# Side-chain substitutions in a minibinder against a Parcubacteria acylphosphatase

How can a helical protein grip a surface that combines exposed backbone, nonpolar side chains and positive charge? This site on an acylphosphatase from the Parcubacteria group posed that problem, with a glycine-rich loop, an arginine-bearing helix and a proline-containing loop lying side by side. Covering such a surface displaces water, which is generally helpful over carbon atoms but costly for polar groups left without partners.

Target sequence: MIKRVTLKISGLVQGVGYRYLAQREAKKRGFVGYIKNLADGSVELVAEGEEKNLKDFIQWCYNGVGPAQVQKIEENWSEATGNFDDFVIR

Starting binder sequence: MSREDFLRYAREVKALLGGAESAPEIVRLLLSYSMWIYERGEPLDDEDILRFLIDVFTDYGLARPTSEEDMRKVVKVAKRAFEKQMQ

The predicted pose of the binder on its target:
Amino acid sequence: MIKRVTLKISGLVQGVGYRYLAQREAKKRGFVGYIKNLADGSVELVAEGEEKNLKDFIQWCYNGVGPAQVQKIEENWSEATGNFDDFVIR
Amino acid sequence: MSREDFLRYAREVKALLGGAESAPEIVRLLLSYSMWIYERGEPLDDEDILRFLIDVFTDYGLARPTSEEDMRKVVKVAKRAFEKQMQ
Repeated sequence: MIKRVTLKISGLVQGVGYRYLAQREAKKRGFVGYIKNLADGSVELVAEGEEKNLKDFIQWCYNGVGPAQVQKIEENWSEATGNFDDFVIR
Repeated sequence: MSREDFLRYAREVKALLGGAESAPEIVRLLLSYSMWIYERGEPLDDEDILRFLIDVFTDYGLARPTSEEDMRKVVKVAKRAFEKQMQ
């Protein structure tokens, strides 16, 4: 089932290449969407793809990505829009 | 690697980045990323490391103090530093 997940990723996640590493992995797994920095120091990641594969990807996002130190990931699930054709850094 | 070796690599990177005081931190991030790639069993690819470095520079809207050519030279310095660290 194709779903959308919106993640708010908190921790030491800005200024450490996290967006590039997450983009690279999302593309490798076949997801579309975007990743951007938020003003409060967290990262917002929106991805669309198969639900079970998105769940595995969220674990990857948490588990020691390069120099980043993720402390918390908030998940919000919704219907996929089909409005993305790539995974981009915004 | 020794503190002296690290400072030598940091000075090289600083010169390539137009004197940027962030050069030691950039070296630390590149070494940390290289170790992460190495521990995953992945090759240390110059283009991959360059994209990582570009994202680090754009993350807080920092001006790029140097050309892409010079950023590629920073990648090569970082790989030499990582090879030294692994000795």

The 87-residue binder faced the site mainly with its second and third helices. Each round made substitutions in the best design so far, called the template, and was compared with it. All structures and outcomes were computed rather than measured, so every effect on binding is a prediction.

## Round 1: p.Leu29Phe + p.Asp48Phe

Together, p.Leu29Phe + p.Asp48Phe were predicted to weaken binding greatly. Binder Leu29, in helix 2, had rested against target Val16 and Pro67, while Asp48, in helix 3, had hydrogen-bonded to target Tyr20 and formed a salt bridge with Arg24. The variant could not be placed reliably. Lost polar bonds or added bulk might have been responsible, but neither substitution was isolated.

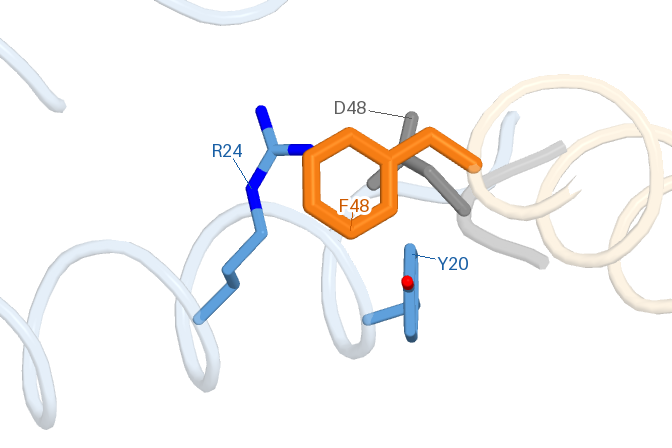
The p.Asp48Phe substitution, with the old side chain in gray, the new one in orange, and target Tyr20 and Arg24 in blue. Dashes in these pictures mark polar contacts in a single prediction; the text counts only contacts that most of the models share.

## Round 2: p.Ser32Lys

The p.Ser32Lys substitution was predicted to strengthen binding, and the variant became the template. Serine and lysine at this helix 2 position both lay against target Pro67, while binder Asp59 lost its contact with target Gln14. Lysine's longer carbon chain may have covered the proline better, although the contacts offered no clear explanation.

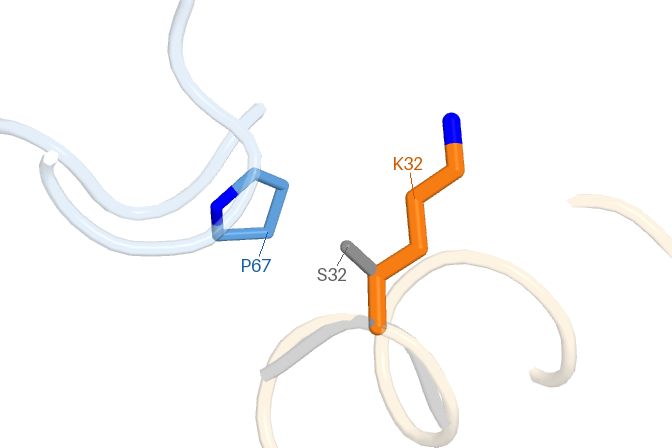
The p.Ser32Lys substitution beside target Pro67.

## Round 3: p.Trp36Asp

With p.Trp36Asp, the design came out far behind in the prediction. From helix 2, binder Trp36 had covered target Leu21, Val65 and Gly66 and hydrogen-bonded to the Gly64 backbone. No dependable binding arrangement emerged with aspartate, probably because a small carboxylate could replace neither the broad indole surface nor its hydrogen-bond donor.

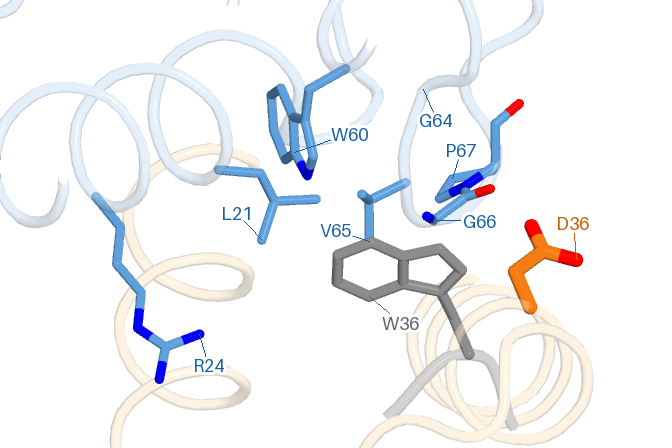
The p.Trp36Asp site, with target residues including Leu21, Gly64, Val65 and Gly66.

## Round 4: p.Asp55Met

The p.Asp55Met substitution was computed to be strongly unfavorable. Binder Asp55, in helix 3, had formed a salt bridge with target Arg19 and hydrogen bonds to the backbone of Arg19 and Tyr20. Methionine kept the packing against target Gly17, Arg19 and Tyr20 and reached Ile89, but lost the polar bonds. Backbone NH groups at the start of a helix lack their usual partners, which probably made a carboxylate especially suitable here.

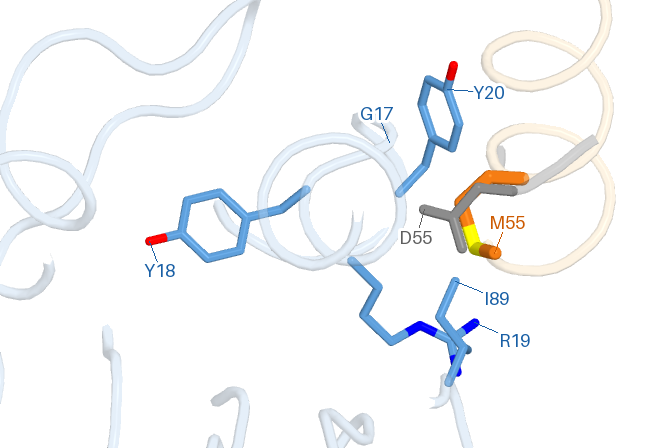
The p.Asp55Met substitution among target Gly17, Tyr18, Arg19, Tyr20 and Ile89.

## Round 5: p.Ile37Leu

The p.Ile37Leu substitution was predicted to boost binding and joined Lys32 in the template. Binder Ile37, in helix 2, had made no consistent target contact, and leucine only grazed target Arg24. So faint a contact hardly explained the gain, though the different branching may have helped the helix settle.

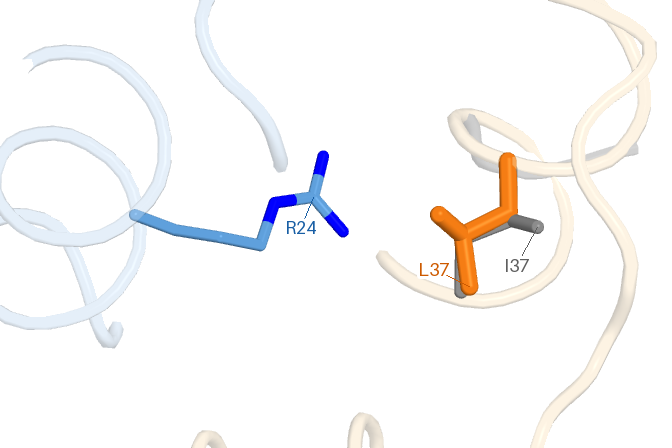
The p.Ile37Leu substitution near target Arg24.

## Round 6: p.Leu29Thr

Predicted binding was essentially unchanged by p.Leu29Thr, and the template kept leucine. Threonine retained the contact with target Pro67 but gave up Val16, and binder Trp36 lost contact with target Trp60. Position 29 apparently tolerated a smaller, more polar side chain.

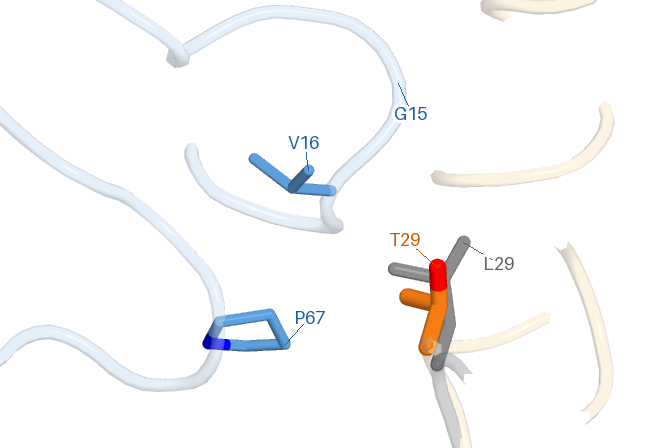
The p.Leu29Thr site with target Gly15, Val16 and Pro67.

## Round 7: p.Phe52Ser + p.Tyr60Val

The pair p.Phe52Ser + p.Tyr60Val was predicted to destabilize the complex severely. In binder helix 3, Phe52 had nestled among target Val16, Gly17, Tyr20, Leu21 and Pro67, whereas Tyr60 had merely brushed target Gly15. The variant had no trustworthy placement. Losing the central phenyl ring seemed the likelier cause, but this round could not separate the two effects.

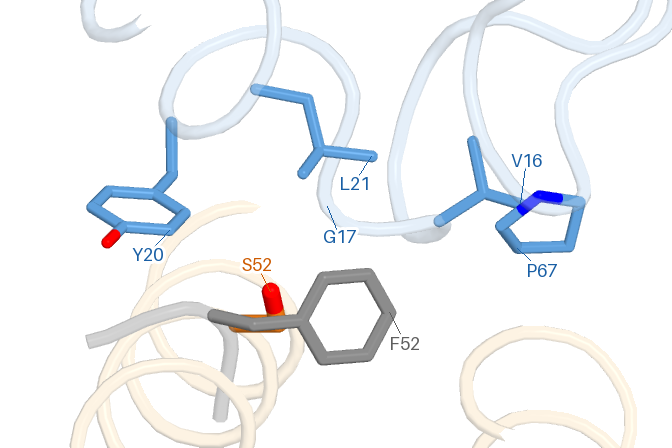
The p.Phe52Ser substitution among target Val16, Gly17, Tyr20, Leu21 and Pro67.

## Round 8: p.Arg40Phe

The p.Arg40Phe variant came out far behind the template in the prediction. Binder Arg40, in helix 2, had sat near the like charges of target Arg24 and Lys28. Phenylalanine removed that potential repulsion but found no lasting target contact. Elsewhere, binder Thr58 gained a hydrogen bond to target Arg19, and binder Trp36 lost contact with target Leu21. These shifts did not readily account for so large a setback.

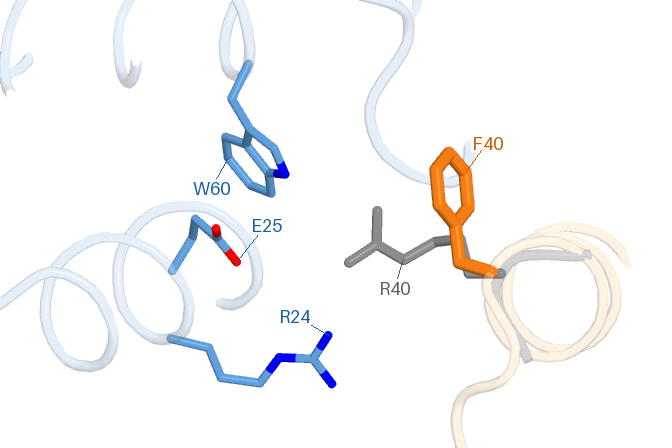
The p.Arg40Phe site with target Arg24, Glu25 and Trp60.

## Round 9: p.Phe52Thr

The p.Phe52Thr substitution was predicted to diminish binding sharply. Binder Phe52 had spanned the target's helix and both loops, and with threonine the model found no convincing way to seat the binder. A short, partly polar side chain probably left that nonpolar hollow unfilled.

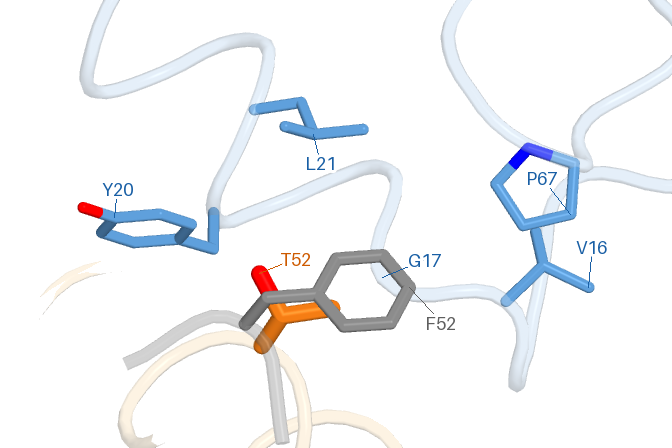
The p.Phe52Thr substitution with target Val16, Gly17, Tyr20, Leu21 and Pro67.

## Round 10: p.Asp55Trp

Introducing p.Asp55Trp was computed to be highly unfavorable. Tryptophan lay against target Tyr20 and Ile89, without aspartate's salt bridge to Arg19 or hydrogen bond to the Tyr20 backbone. Binder Glu42 also lost its salt bridge to target Arg24, and binder Asp48 its packing against target Tyr20. As with methionine, extra nonpolar surface appeared a poor exchange for polar bonds.

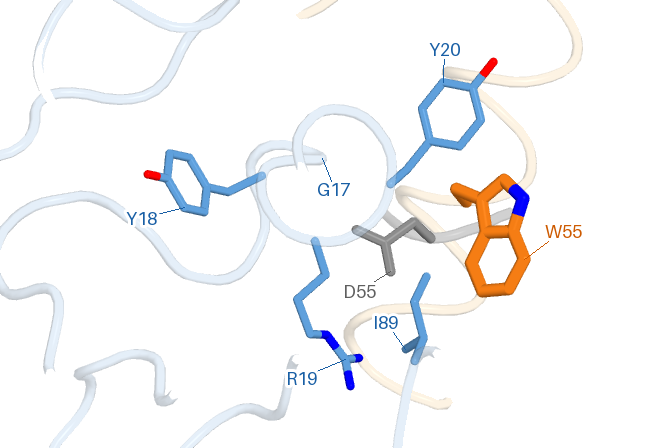
The p.Asp55Trp substitution beside target Gly17, Tyr18, Arg19, Tyr20 and Ile89.

## Round 11: p.Phe52Leu

The p.Phe52Leu substitution was predicted to weaken binding greatly. Leucine only skimmed target Gly17 and Tyr20 and no longer reached Val16, Leu21 or Pro67. Binder Asp55 lost its hydrogen bond to the target Tyr20 backbone, and binder Val56 parted from target Val16. Hydrophobicity alone seemed insufficient, suggesting that the ring's size and flat shape mattered.

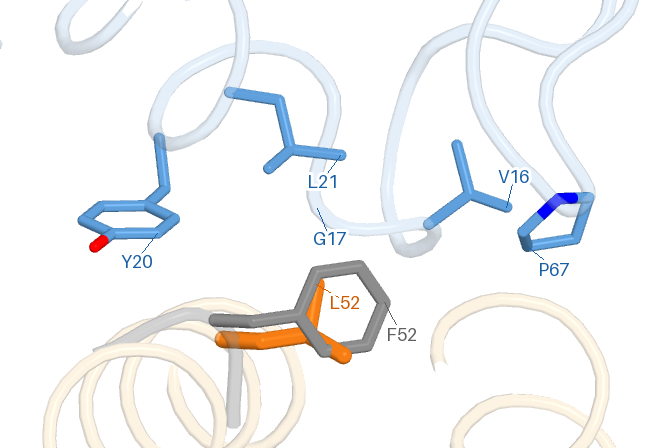
The p.Phe52Leu site amid target Val16, Gly17, Tyr20, Leu21 and Pro67.

## Round 12: p.Phe52Asp

With p.Phe52Asp, the design fell far behind in the prediction. The ring's packing gave way to a complex too uncertain to interpret. Occupying the same spot would have put a charge beside target Val16, Leu21 and Pro67, probably stripping it of water with little compensation.

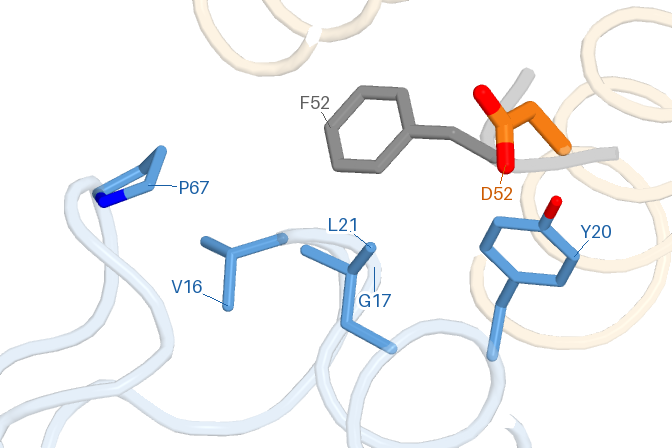
The p.Phe52Asp substitution with target Val16, Gly17, Tyr20, Leu21 and Pro67.

## Round 13: p.Leu44Val + p.Val56Ile

Combining p.Leu44Val + p.Val56Ile was predicted to diminish binding. Binder position 44, in a loop, made no persistent target contact with either side chain. In helix 3, Val56 had packed against target Val16, whereas isoleucine made only glancing contact with Gly15, Val16 and Gly17. Either a poorer fit there or altered packing within the binder could have been responsible.

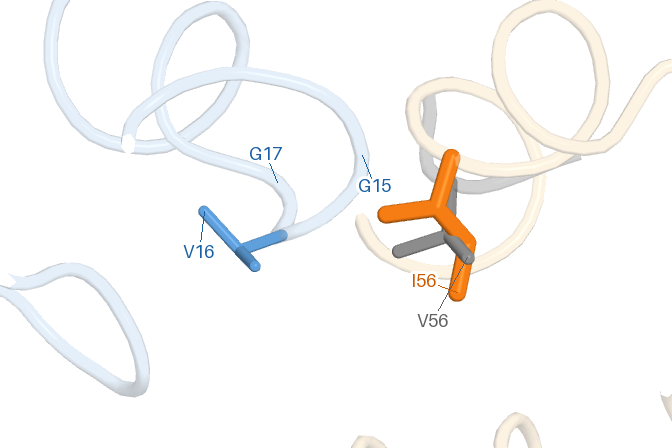
The p.Val56Ile substitution beside target Gly15, Val16 and Gly17.

## Round 14: p.Arg40His

The p.Arg40His variant came out about level in the prediction and was not kept. Like phenylalanine, histidine removed the like-charge pairing with target Arg24 and Lys28, made no stable target contact, and cost binder Trp36 its contact with target Leu21. Those shared changes therefore could not explain why the two variants fared so differently. A polar side chain may simply have suited this position better than a nonpolar one.

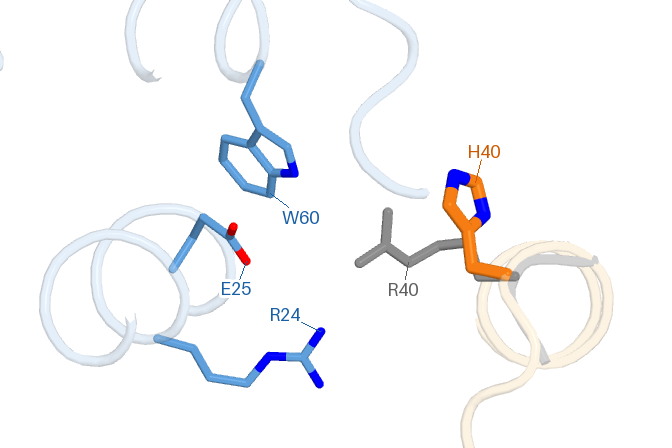
The p.Arg40His site with target Arg24, Glu25 and Trp60.

## Round 15: p.Leu29Thr + p.Thr58Asp

The pair p.Leu29Thr + p.Thr58Asp was predicted to stabilize the complex, and both entered the template. Binder Thr29 kept leucine's contacts with target Val16 and Pro67. In helix 3, Thr58 had scarcely reached target Arg19, but aspartate formed a salt bridge with it. Binder Arg40 also no longer sat close to target Arg24 and Lys28. Because p.Leu29Thr alone had been neutral on the same template, Asp58 was the likelier source of the gain, although the two may have cooperated.

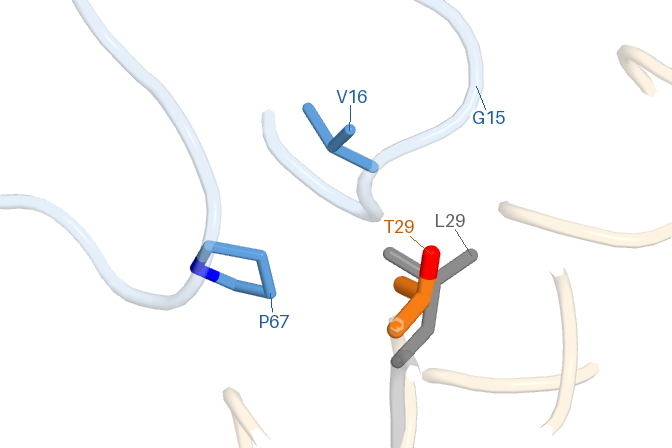
The p.Leu29Thr substitution near target Gly15, Val16 and Pro67.

## Round 16: p.Thr29Asn + p.Asp55Trp

Together, p.Thr29Asn + p.Asp55Trp were computed to be very unfavorable. Binder Asn29 stayed against target Pro67 and traded the Val16 contact for a hydrogen bond to the Gly15 backbone. Binder Trp55 touched target Arg19, Tyr20 and Ile89 but lacked aspartate's salt bridge and backbone hydrogen bonds. Round 10 suggested that tryptophan could account for the loss, leaving asparagine's own effect unknown.

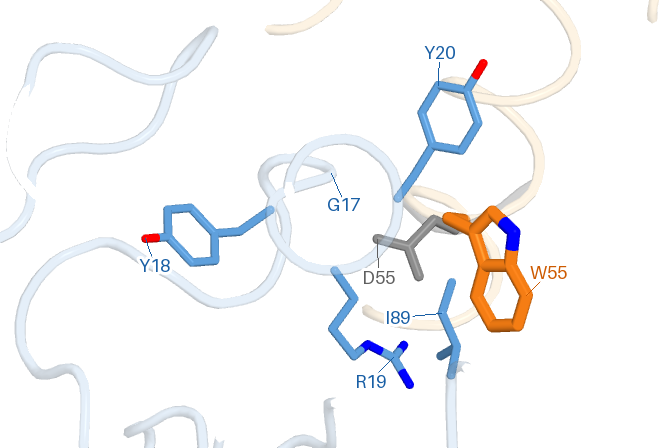
The p.Asp55Trp site with target Gly17, Tyr18, Arg19, Tyr20 and Ile89.

## Round 17: p.Val56Tyr

The p.Val56Tyr substitution was predicted to destabilize the complex greatly. Binder Val56 had fitted against target Gly15 and Val16, but tyrosine kept only Gly15. Although binder Tyr60 gained contact with that glycine, binder Thr29, Trp36 and Asp55 lost their respective contacts with target Pro67, Leu21 and Gly17. The larger ring may have wedged the surfaces apart.

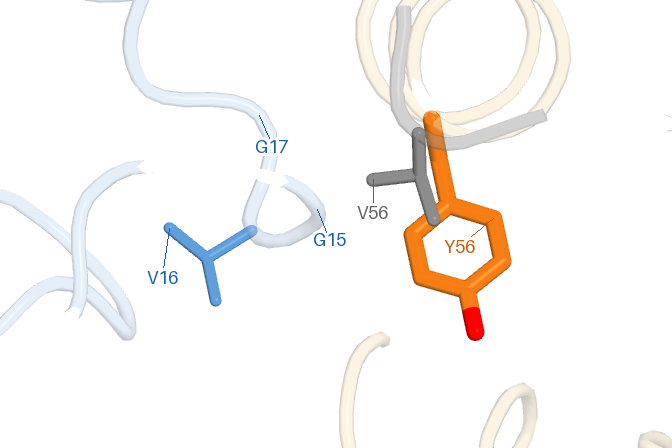
The p.Val56Tyr substitution beside target Gly15, Val16 and Gly17.

## The final design

The best design overall was the template from round 15, carrying p.Leu29Thr + p.Ser32Lys + p.Ile37Leu + p.Thr58Asp. It came out far ahead of the starting binder in the prediction, with a confidently modeled interface.

Final binder sequence: MSREDFLRYAREVKALLGGAESAPEIVRTLLKYSMWLYERGEPLDDEDILRFLIDVFDDYGLARPTSEEDMRKVVKVAKRAFEKQMQ

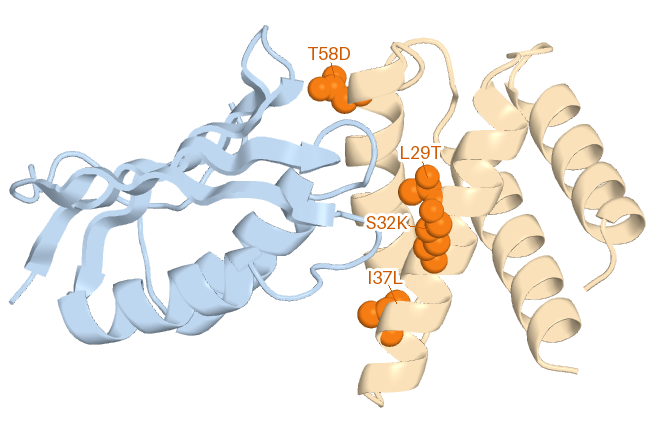
The whole final complex, with the target in pale blue, the binder in pale orange, and side chains that differ from the start as orange spheres.

## What this target wanted from a binder

The predictions favored an aromatic center, with binder Phe52 between the target's helix and loops, and binder Trp36 covering target Leu21, Val65 and Gly66 while bonding to the Gly64 backbone. Beside these, they favored a compact valine at binder position 56 and accepted leucine or threonine at 29. Lysine at 32 and leucine at 37 were preferred for less evident reasons.

Around that center, the favored design met the target's arginines with carboxylates. Binder Asp55, Asp58 and Asp59 paired with target Arg19, and binder Glu42 and Asp48 with target Arg24. The evidence was strongest for Asp55, which also bonded to the backbone at the start of the target helix. Binder Glu42 and Asp59 were never varied.

The predictions argued against shrinking the binder's aromatic residues at 36 and 52, trading Asp55 for nonpolar bulk, putting a large ring at 56, or placing phenylalanine at 40.